A surface that mixes charged and aromatic side chains poses a chemical problem: a binder must cover the greasy rings while compensating any charge it pulls out of water. Here that surface is a largely helical patch of holo-[acyl-carrier-protein] synthase, and the binder is an antibody Fv.

Target: MKVIGIGIDVVEVDRIKSSVEEFSERFLNRVFTKSEQEYCHKQKMPELHLAARFAAKEAVAKAFGTGIGTELGWLDMEILRKESGEPEVQLRGDAKEYARQRRVKQIMVSLTHAKQYAAANAVILGT

Starting Fv: VH: EVQLQQSGPELVKPGASVKISCKASGYTFTKSTMNWVKQSPEKSLEWIGEMFIKLPVVTYNQNFKAKATLTVDQSSSTAYMQLKSLTSEDSAVYYCARDTNFRITDDAFRIDVWGTGTTVTVSS VL: DIQMTQSPASLSASVGATVTITCRTSENVGNSIAWYQQRQGKSPQLLVYAASILADGVPSRFSGSGSGTQYSLKINSLQSEDVARYYCQHDSPNTVTFGGGTQLEIK

Predicted starting complex, target first:
Amino acid sequence: MKVIGIGIDVVEVDRIKSSVEEFSERFLNRVFTKSEQEYCHKQKMPELHLAARFAAKEAVAKAFGTGIGTELGWLDMEILRKESGEPEVQLRGDAKEYARQRRVKQIMVSLTHAKQYAAANAVILGT
Amino acid sequence: EVQLQQSGPELVKPGASVKISCKASGYTFTKSTMNWVKQSPEKSLEWIGEMFIKLPVVTYNQNFKAKATLTVDQSSSTAYMQLKSLTSEDSAVYYCARDTNFRITDDAFRIDVWGTGTTVTVSS
Amino acid sequence: DIQMTQSPASLSASVGATVTITCRTSENVGNSIAWYQQRQGKSPQLLVYAASILADGVPSRFSGSGSGTQYSLKINSLQSEDVARYYCQHDSPNTVTFGGGTQLEIK
Repeated sequence: MKVIGIGIDVVEVDRIKSSVEEFSERFLNRVFTKSEQEYCHKQKMPELHLAARFAAKEAVAKAFGTGIGTELGWLDMEILRKESGEPEVQLRGDAKEYARQRRVKQIMVSLTHAKQYAAANAVILGT
Repeated sequence: EVQLQQSGPELVKPGASVKISCKASGYTFTKSTMNWVKQSPEKSLEWIGEMFIKLPVVTYNQNFKAKATLTVDQSSSTAYMQLKSLTSEDSAVYYCARDTNFRITDDAFRIDVWGTGTTVTVSS
Repeated sequence: DIQMTQSPASLSASVGATVTITCRTSENVGNSIAWYQQRQGKSPQLLVYAASILADGVPSRFSGSGSGTQYSLKINSLQSEDVARYYCQHDSPNTVTFGGGTQLEIK
């Protein structure tokens, strides 16, 4: 098992908050799955958790070396929580197939946020 | 007055790339999305993708995600679309088109301002 | 994907007539319908959004209606300046789809 790639991203929470305020469900539905939206809206300050998941998706795409686009769409990545509370990335559609082609075995992520910023990193492991 | 001024017509050879600009004026550029639309005689109007300017965030029609790349320069209020690996099927008029959601409670998608259009002709 | 069928493909009517253009969808799209007018050689212009709300500056002789899988654009008291191609449009979280268009001519 070897590291295929590493990615990191930092996003201003106010950019996410402004996009939600201006475009509401249209912005949310283009970037986040329903499960992600439901989880974040249960939290005291949903914008922090939305921003962290945004950063996580960007970090995963950077770790692949592709950015978000052809191989990895926003909705092809889902940032979940394990029962332990640990974050987990689930790929689907074209992204899942791309990961198989790259011989990916595991994608690890870590998320954090403060008042003004959210950040995430991702490490991709494979053979 | 709200305006979307696009770059001029392009005549290009098969296999080439082209980059179309769309300069916005008369409104707050970052409080909008920018859409791109292809108009061809065979398929009429086709949506290419949408950019939420402030972040930015781009979403693509699946049919165009390998063809088009959308970018933005917020400081110059200019959106761009690059088309690659051009074929005769890419010959069309391309529009940028904005959507400005005026209120948080109004989710209605609408393209209220269209650009001037850019004709791309791919020679055979 | 949602299929959209716009009809008729073309129509011709006299000045002063009332005409109706129809857009049918393969499934219920609620109010997620807009209508556009494109005069020859010009960019499209928004006429109606949210199925029935008239865009700013659009004459009241235009109206939109419909629900479920059938939507209509109606033009009362047709004028010569209404010669154009008309498109319906639907949006969803993943895509935006246009109808095939309707060419309107004056007899």

Numbering runs sequentially along each chain. Antibody residues are marked heavy or light, and all others belong to the target. Every structure and binding effect here is computed, and none has been tested experimentally.

At the start, heavy Glu50 forms salt bridges with Arg26 and Arg30, heavy Phe52 lies against both arginines, Phe23 and Phe27, and heavy Val57 meets Val31, Phe54 and Trp74. Each variant is compared with the parent, the best design so far.

## Heavy 108

Problem: What does p.Ala108Asp do in heavy CDR3?

Solution: It is predicted to be neutral, and the parent stays. Neither side chain holds a steady target contact. Heavy Asp106 replaces heavy Asp107 near Glu25, so the like-charge encounter merely moves.

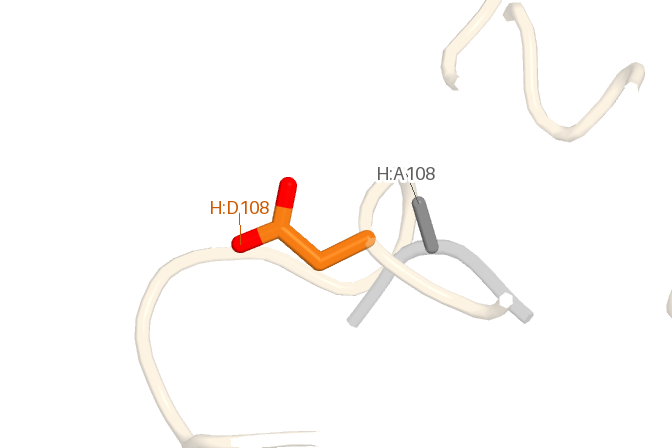
Heavy p.Ala108Asp has no target residue near enough to draw; close-ups show old side chains in gray, new ones in orange and target residues in blue. The close-ups each come from a single predicted structure, whose polar contacts are dashed; the text goes by what most predictions agree on, which may be fewer bonds.

## Heavy 57 and light 94

Problem: How does heavy p.Val57Ile + light p.Asn94Asp fare?

Solution: The variant is less likely to bind, by the model, and is dropped. It cannot be placed reliably, so its contacts are unknown. Isoleucine may crowd valine's hydrophobic niche, but the new CDR3 acid, where light Asn94 grazes Arg30 and Leu75, could also be responsible.

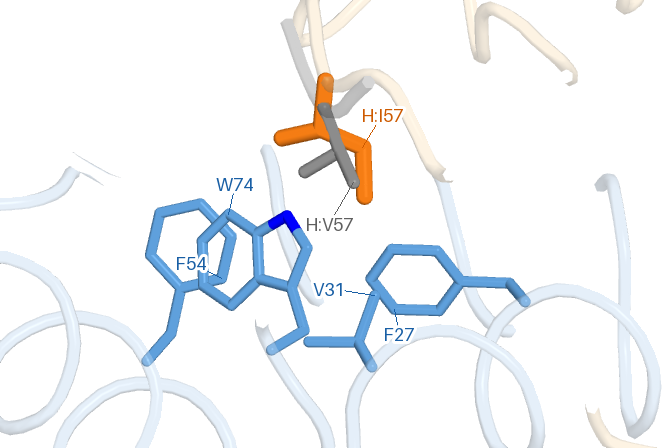
Heavy p.Val57Ile is shown with Phe27, Val31, Phe54 and Trp74.

## Heavy 107 and 109

Problem: What follows from p.Asp107Asn + p.Phe109Tyr in heavy CDR3?

Solution: Predicted affinity increases, and this variant becomes the parent. Heavy Asp107 sits close to the like-charged Glu25, whereas neutral asparagine only brushes it. Heavy Tyr109 rests against Arg26 as phenylalanine does. Relief of repulsion is a plausible cause, though neither swap is tested alone.

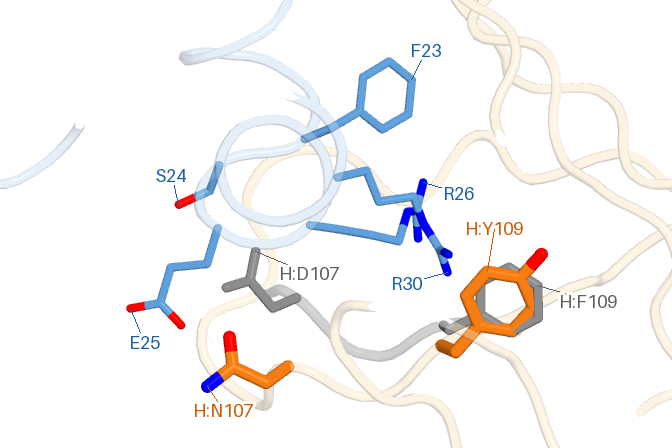
Heavy p.Asp107Asn + p.Phe109Tyr is shown with Phe23, Ser24, Glu25, Arg26 and Arg30.

## Light 92

Problem: Does p.Ser92Pro in light CDR3 matter?

Solution: Predicted binding is essentially unchanged, so serine stays. Both residues only skim Arg30, and the loop appears to tolerate proline's stiffer backbone.

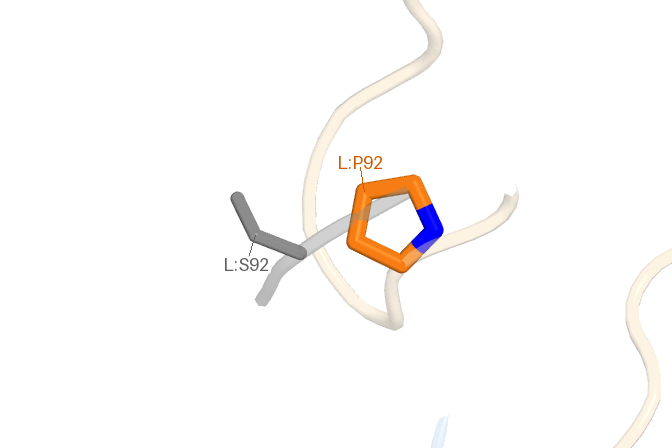
Light p.Ser92Pro is shown with no target residue in drawing range.

## Heavy 35 and 104

Problem: What comes of heavy p.Asn35Ser + p.Ile104Lys, in CDR1 and CDR3?

Solution: The pair is predicted to boost binding and is carried forward. Heavy 35 has no steady target contact in either form. Heavy Ile104 has none in this parent, while lysine just reaches Glu21, and light Asp91 gains a salt bridge with Arg30. A positive charge may suit that acidic edge, but the swaps' contributions cannot be separated here.

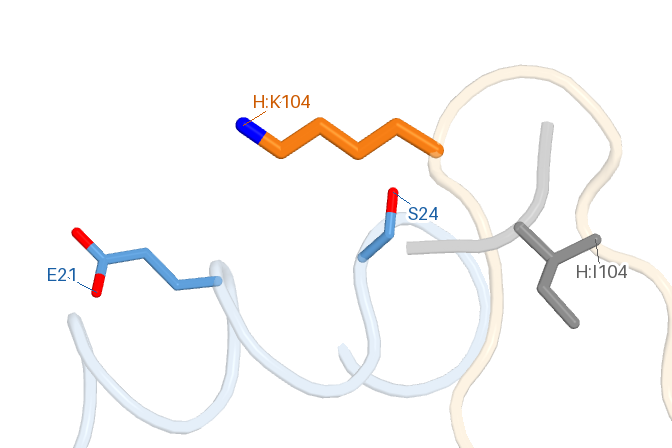
Heavy p.Ile104Lys is shown with Glu21 and Ser24, the old binder overlaid on the new pose.

## Heavy 106

Problem: How does heavy CDR3 respond to p.Asp106Leu?

Solution: The swap is predicted to be neutral and is not kept. Neither residue engages the target steadily, which probably explains why trading charge for hydrocarbon matters so little.

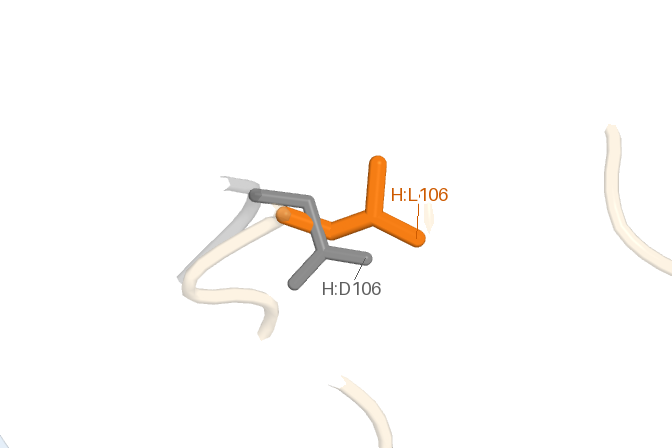
Heavy p.Asp106Leu is shown with no target residue close enough to include.

## Heavy 57 and light 91

Problem: What happens with heavy p.Val57Tyr + light p.Asp91Tyr?

Solution: Predicted affinity decreases sharply, and the parent stands. No trustworthy binding geometry emerges. Tyrosine may be too large for heavy Val57's place against Phe54 and Trp74, and at light 91 it cannot reproduce the salt bridge with Arg30. Either swap, or both, could be at fault.

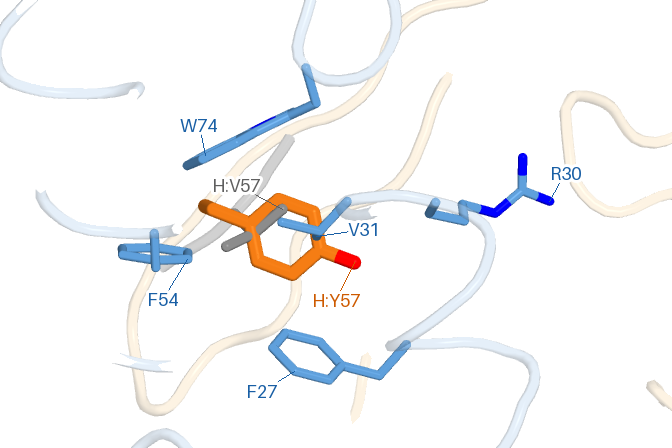
Heavy p.Val57Tyr is shown with Phe27, Arg30, Val31, Phe54 and Trp74.

## Heavy 50 and 57

Problem: What is the effect of p.Glu50Tyr + p.Val57Met in heavy CDR2?

Solution: This variant is far less likely to bind, by the model, and is discarded. Heavy Tyr50 leans on Arg30 and hydrogen-bonds to it, but glutamate's salt bridges to both arginines vanish. Heavy Met57 keeps Phe54 and Trp74 and adds Val31.

Heavy Asn101 and light Pro93 gain arginine contacts, while heavy Phe52 loses Arg26, heavy Thr59 loses Arg30, and heavy Val58 loses its backbone hydrogen bond to Trp74. Lost charge pairing is a likely cost, although methionine may contribute.

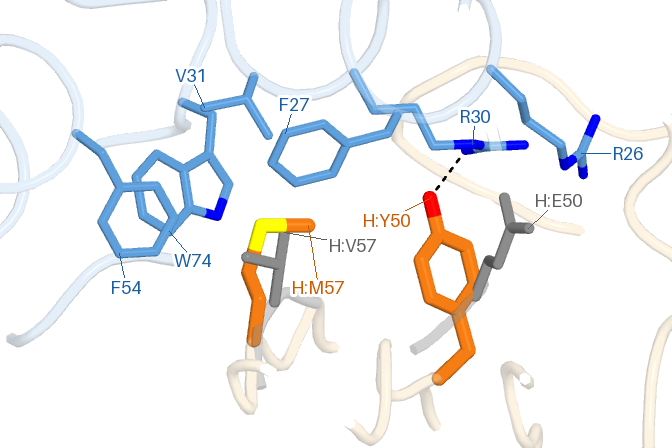
Heavy p.Glu50Tyr + p.Val57Met is shown with Arg26, Phe27, Arg30, Val31, Phe54 and Trp74.

## Heavy 58 and light 94

Problem: Where does heavy p.Val58Thr + light p.Asn94Arg lead?

Solution: Predicted affinity holds about level, and neither swap is retained. Heavy Thr58 preserves the backbone bond to Trp74. Light Arg94 goes beyond asparagine's glancing contacts, lying along Leu75, hydrogen-bonding to its backbone and forming a salt bridge with Asp76. The cost of desolvating and ordering arginine may offset these additions.

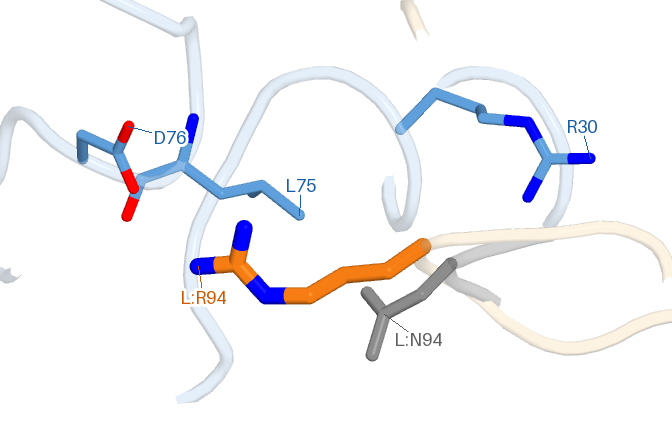
Light p.Asn94Arg is shown with Arg30, Leu75 and Asp76.

## Heavy 57

Problem: What does p.Val57Leu do by itself in heavy CDR2?

Solution: It is predicted to be deleterious, so valine remains. Leucine keeps Phe54 and Trp74 and adds Val31, but heavy Val58's backbone bond to Trp74 disappears, as in the methionine variant. Extra bulk may displace the neighboring backbone, a reading consistent with all four larger residues tried here.

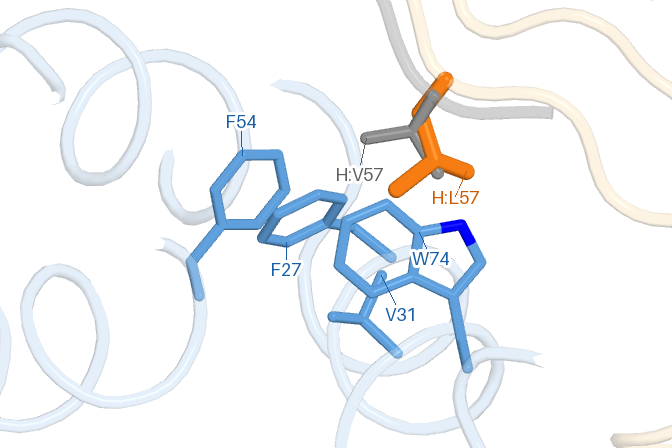
Heavy p.Val57Leu is shown with Phe27, Val31, Phe54 and Trp74.

## Light 94 and 96

Problem: How does p.Asn94Arg + p.Val96Ile play out in light CDR3?

Solution: The pair is predicted to be neutral, leaving the parent in place. Light Arg94 again engages Leu75 and Asp76, but also approaches the like-charged Arg92, which may cancel some benefit. Light 96 only grazes Arg30 as either residue.

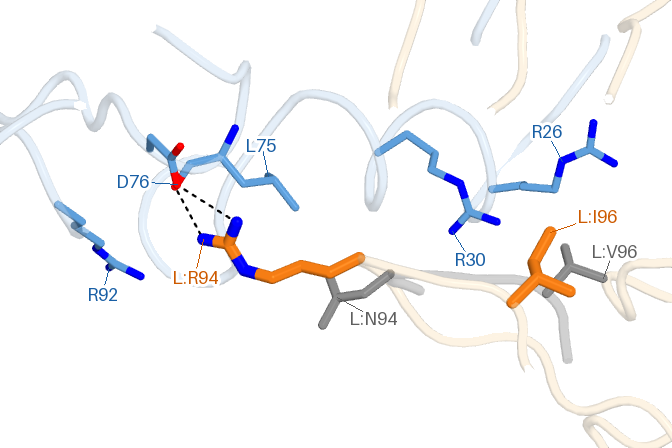
Light p.Asn94Arg + p.Val96Ile is shown with Arg26, Arg30, Leu75, Asp76 and Arg92.

## Heavy 52

Problem: What results from p.Phe52Trp in heavy CDR2?

Solution: The swap is predicted to diminish binding and is set aside. Tryptophan meets the same Phe23, Arg26, Phe27 and Arg30, and heavy Asn101 gains contact with Arg26. These contacts do not explain the decline; the larger ring may simply fit less comfortably.

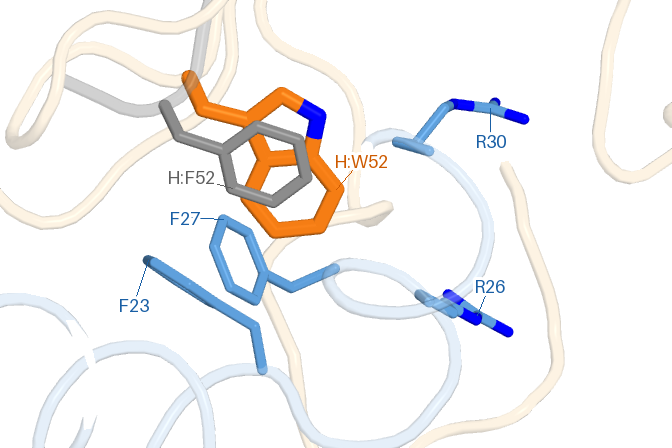
Heavy p.Phe52Trp is shown with Phe23, Arg26, Phe27 and Arg30.

## Heavy 99

Problem: What does p.Asp99Leu change in heavy CDR3?

Solution: This variant is more likely to bind, by the model, and takes over as parent. Heavy Asp99, salt-bridged to Arg26 in the starting design, hardly reaches it by now, whereas leucine sits against it. Nonpolar contact with arginine probably serves better than a poorly paired acid.

Heavy Trp47 gains contact with Arg30, heavy Thr59 hydrogen-bonds to that arginine, and heavy Lys65 forms a salt bridge with Asp76. Light Asp91 and light Ser92 lose their bonds to Arg30.

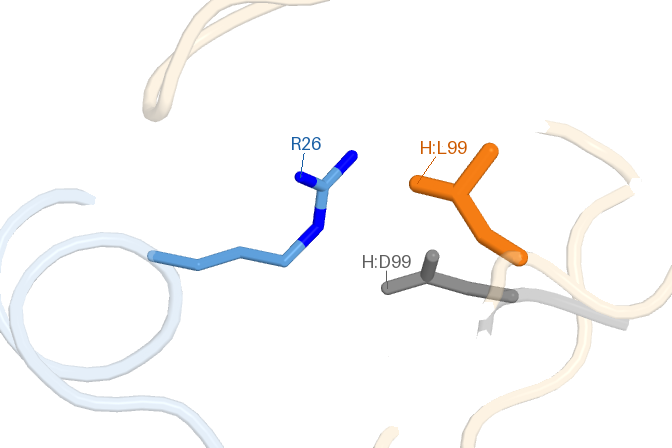
Heavy p.Asp99Leu is shown with Arg26.

## Heavy 35 and 54

Problem: How does heavy p.Ser35Asn + p.Lys54Arg compare?

Solution: Predicted binding stays much the same, and the parent is kept. Restored heavy Asn35 makes no steady target contact. In CDR2, heavy Lys54 brushes Arg15 and Ser18, while arginine rests on Ser18 and forms a salt bridge with Glu22. Gains at Ile16 and Phe23 may be balanced by heavy Trp47 losing Arg30 and light Pro93 losing Glu25.

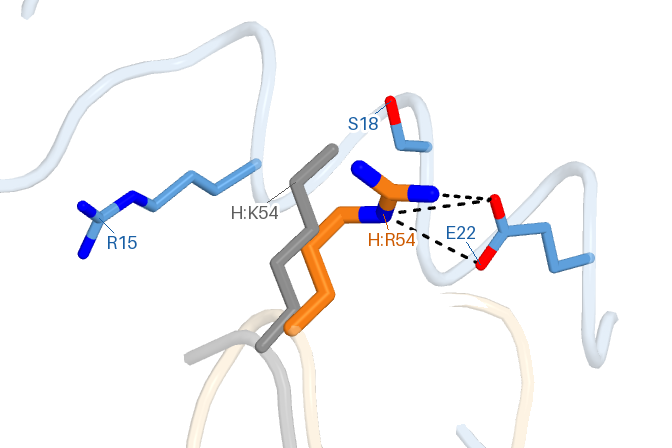
Heavy p.Lys54Arg is shown with Arg15, Ser18 and Glu22.

## Heavy 55 and light 93

Problem: What about heavy p.Leu55Met + light p.Pro93Ile?

Solution: The combination is predicted to be neutral and is not adopted. Heavy Met55 retains Arg15, Phe27 and Phe54 and adds Ile16. Light Ile93 trades Glu25 for Asn29 and keeps the backbone bond to Arg30. Heavy Trp47 loses Arg30, heavy Lys65 loses Asp76 and heavy Val58 loses its bond to Trp74, so that bond alone seems not to decide the outcome.

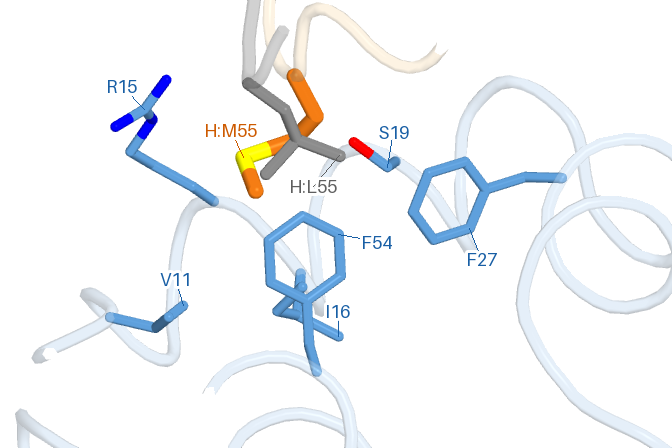
Heavy p.Leu55Met is shown with Val11, Arg15, Ile16, Ser19, Phe27 and Phe54.

## The resulting design

The best design carries heavy p.Asn35Ser + p.Asp99Leu + p.Ile104Lys + p.Asp107Asn + p.Phe109Tyr. It is far more likely to bind than the starting Fv, by the model, although confidence in its interface is only moderate.

Final Fv: VH: EVQLQQSGPELVKPGASVKISCKASGYTFTKSTMSWVKQSPEKSLEWIGEMFIKLPVVTYNQNFKAKATLTVDQSSSTAYMQLKSLTSEDSAVYYCARLTNFRKTDNAYRIDVWGTGTTVTVSS VL: DIQMTQSPASLSASVGATVTITCRTSENVGNSIAWYQQRQGKSPQLLVYAASILADGVPSRFSGSGSGTQYSLKINSLQSEDVARYYCQHDSPNTVTFGGGTQLEIK

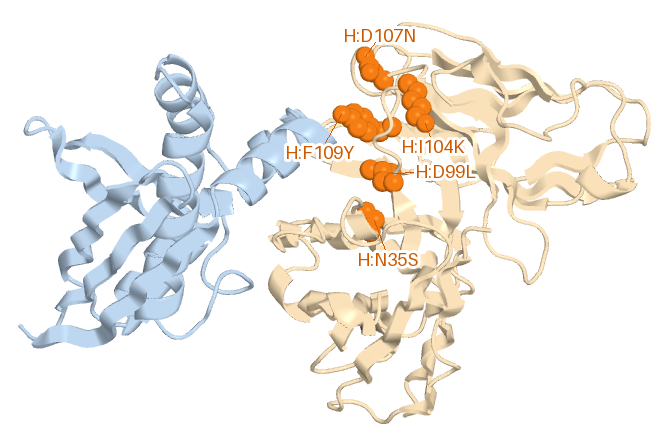
The final complex shows the target in pale blue, the binder in pale orange and side chains that differ from the start as orange spheres.

## What the target asks of a binder

The predictions favor surrounding Arg26 and Arg30 with both charge and nonpolar surface: glutamate at heavy 50, phenylalanine at heavy 52, and leucine at heavy 99 with an aromatic heavy 109 against Arg26. Light Asp91 also pairs with Arg26 in the final model. The hydrophobic patch suits compact valine at heavy 57 and leucine or methionine at heavy 55. Near Glu21 and Glu25, the favored variants carry basic heavy 104 and neutral heavy 107, though each arrives with another swap.

The predictions argue against enlarging heavy 52 or 57 and, less directly, against removing the acids at heavy 50 and light 91. Variants adding salt bridges at heavy 54 or light 94 bring no clear predicted gain.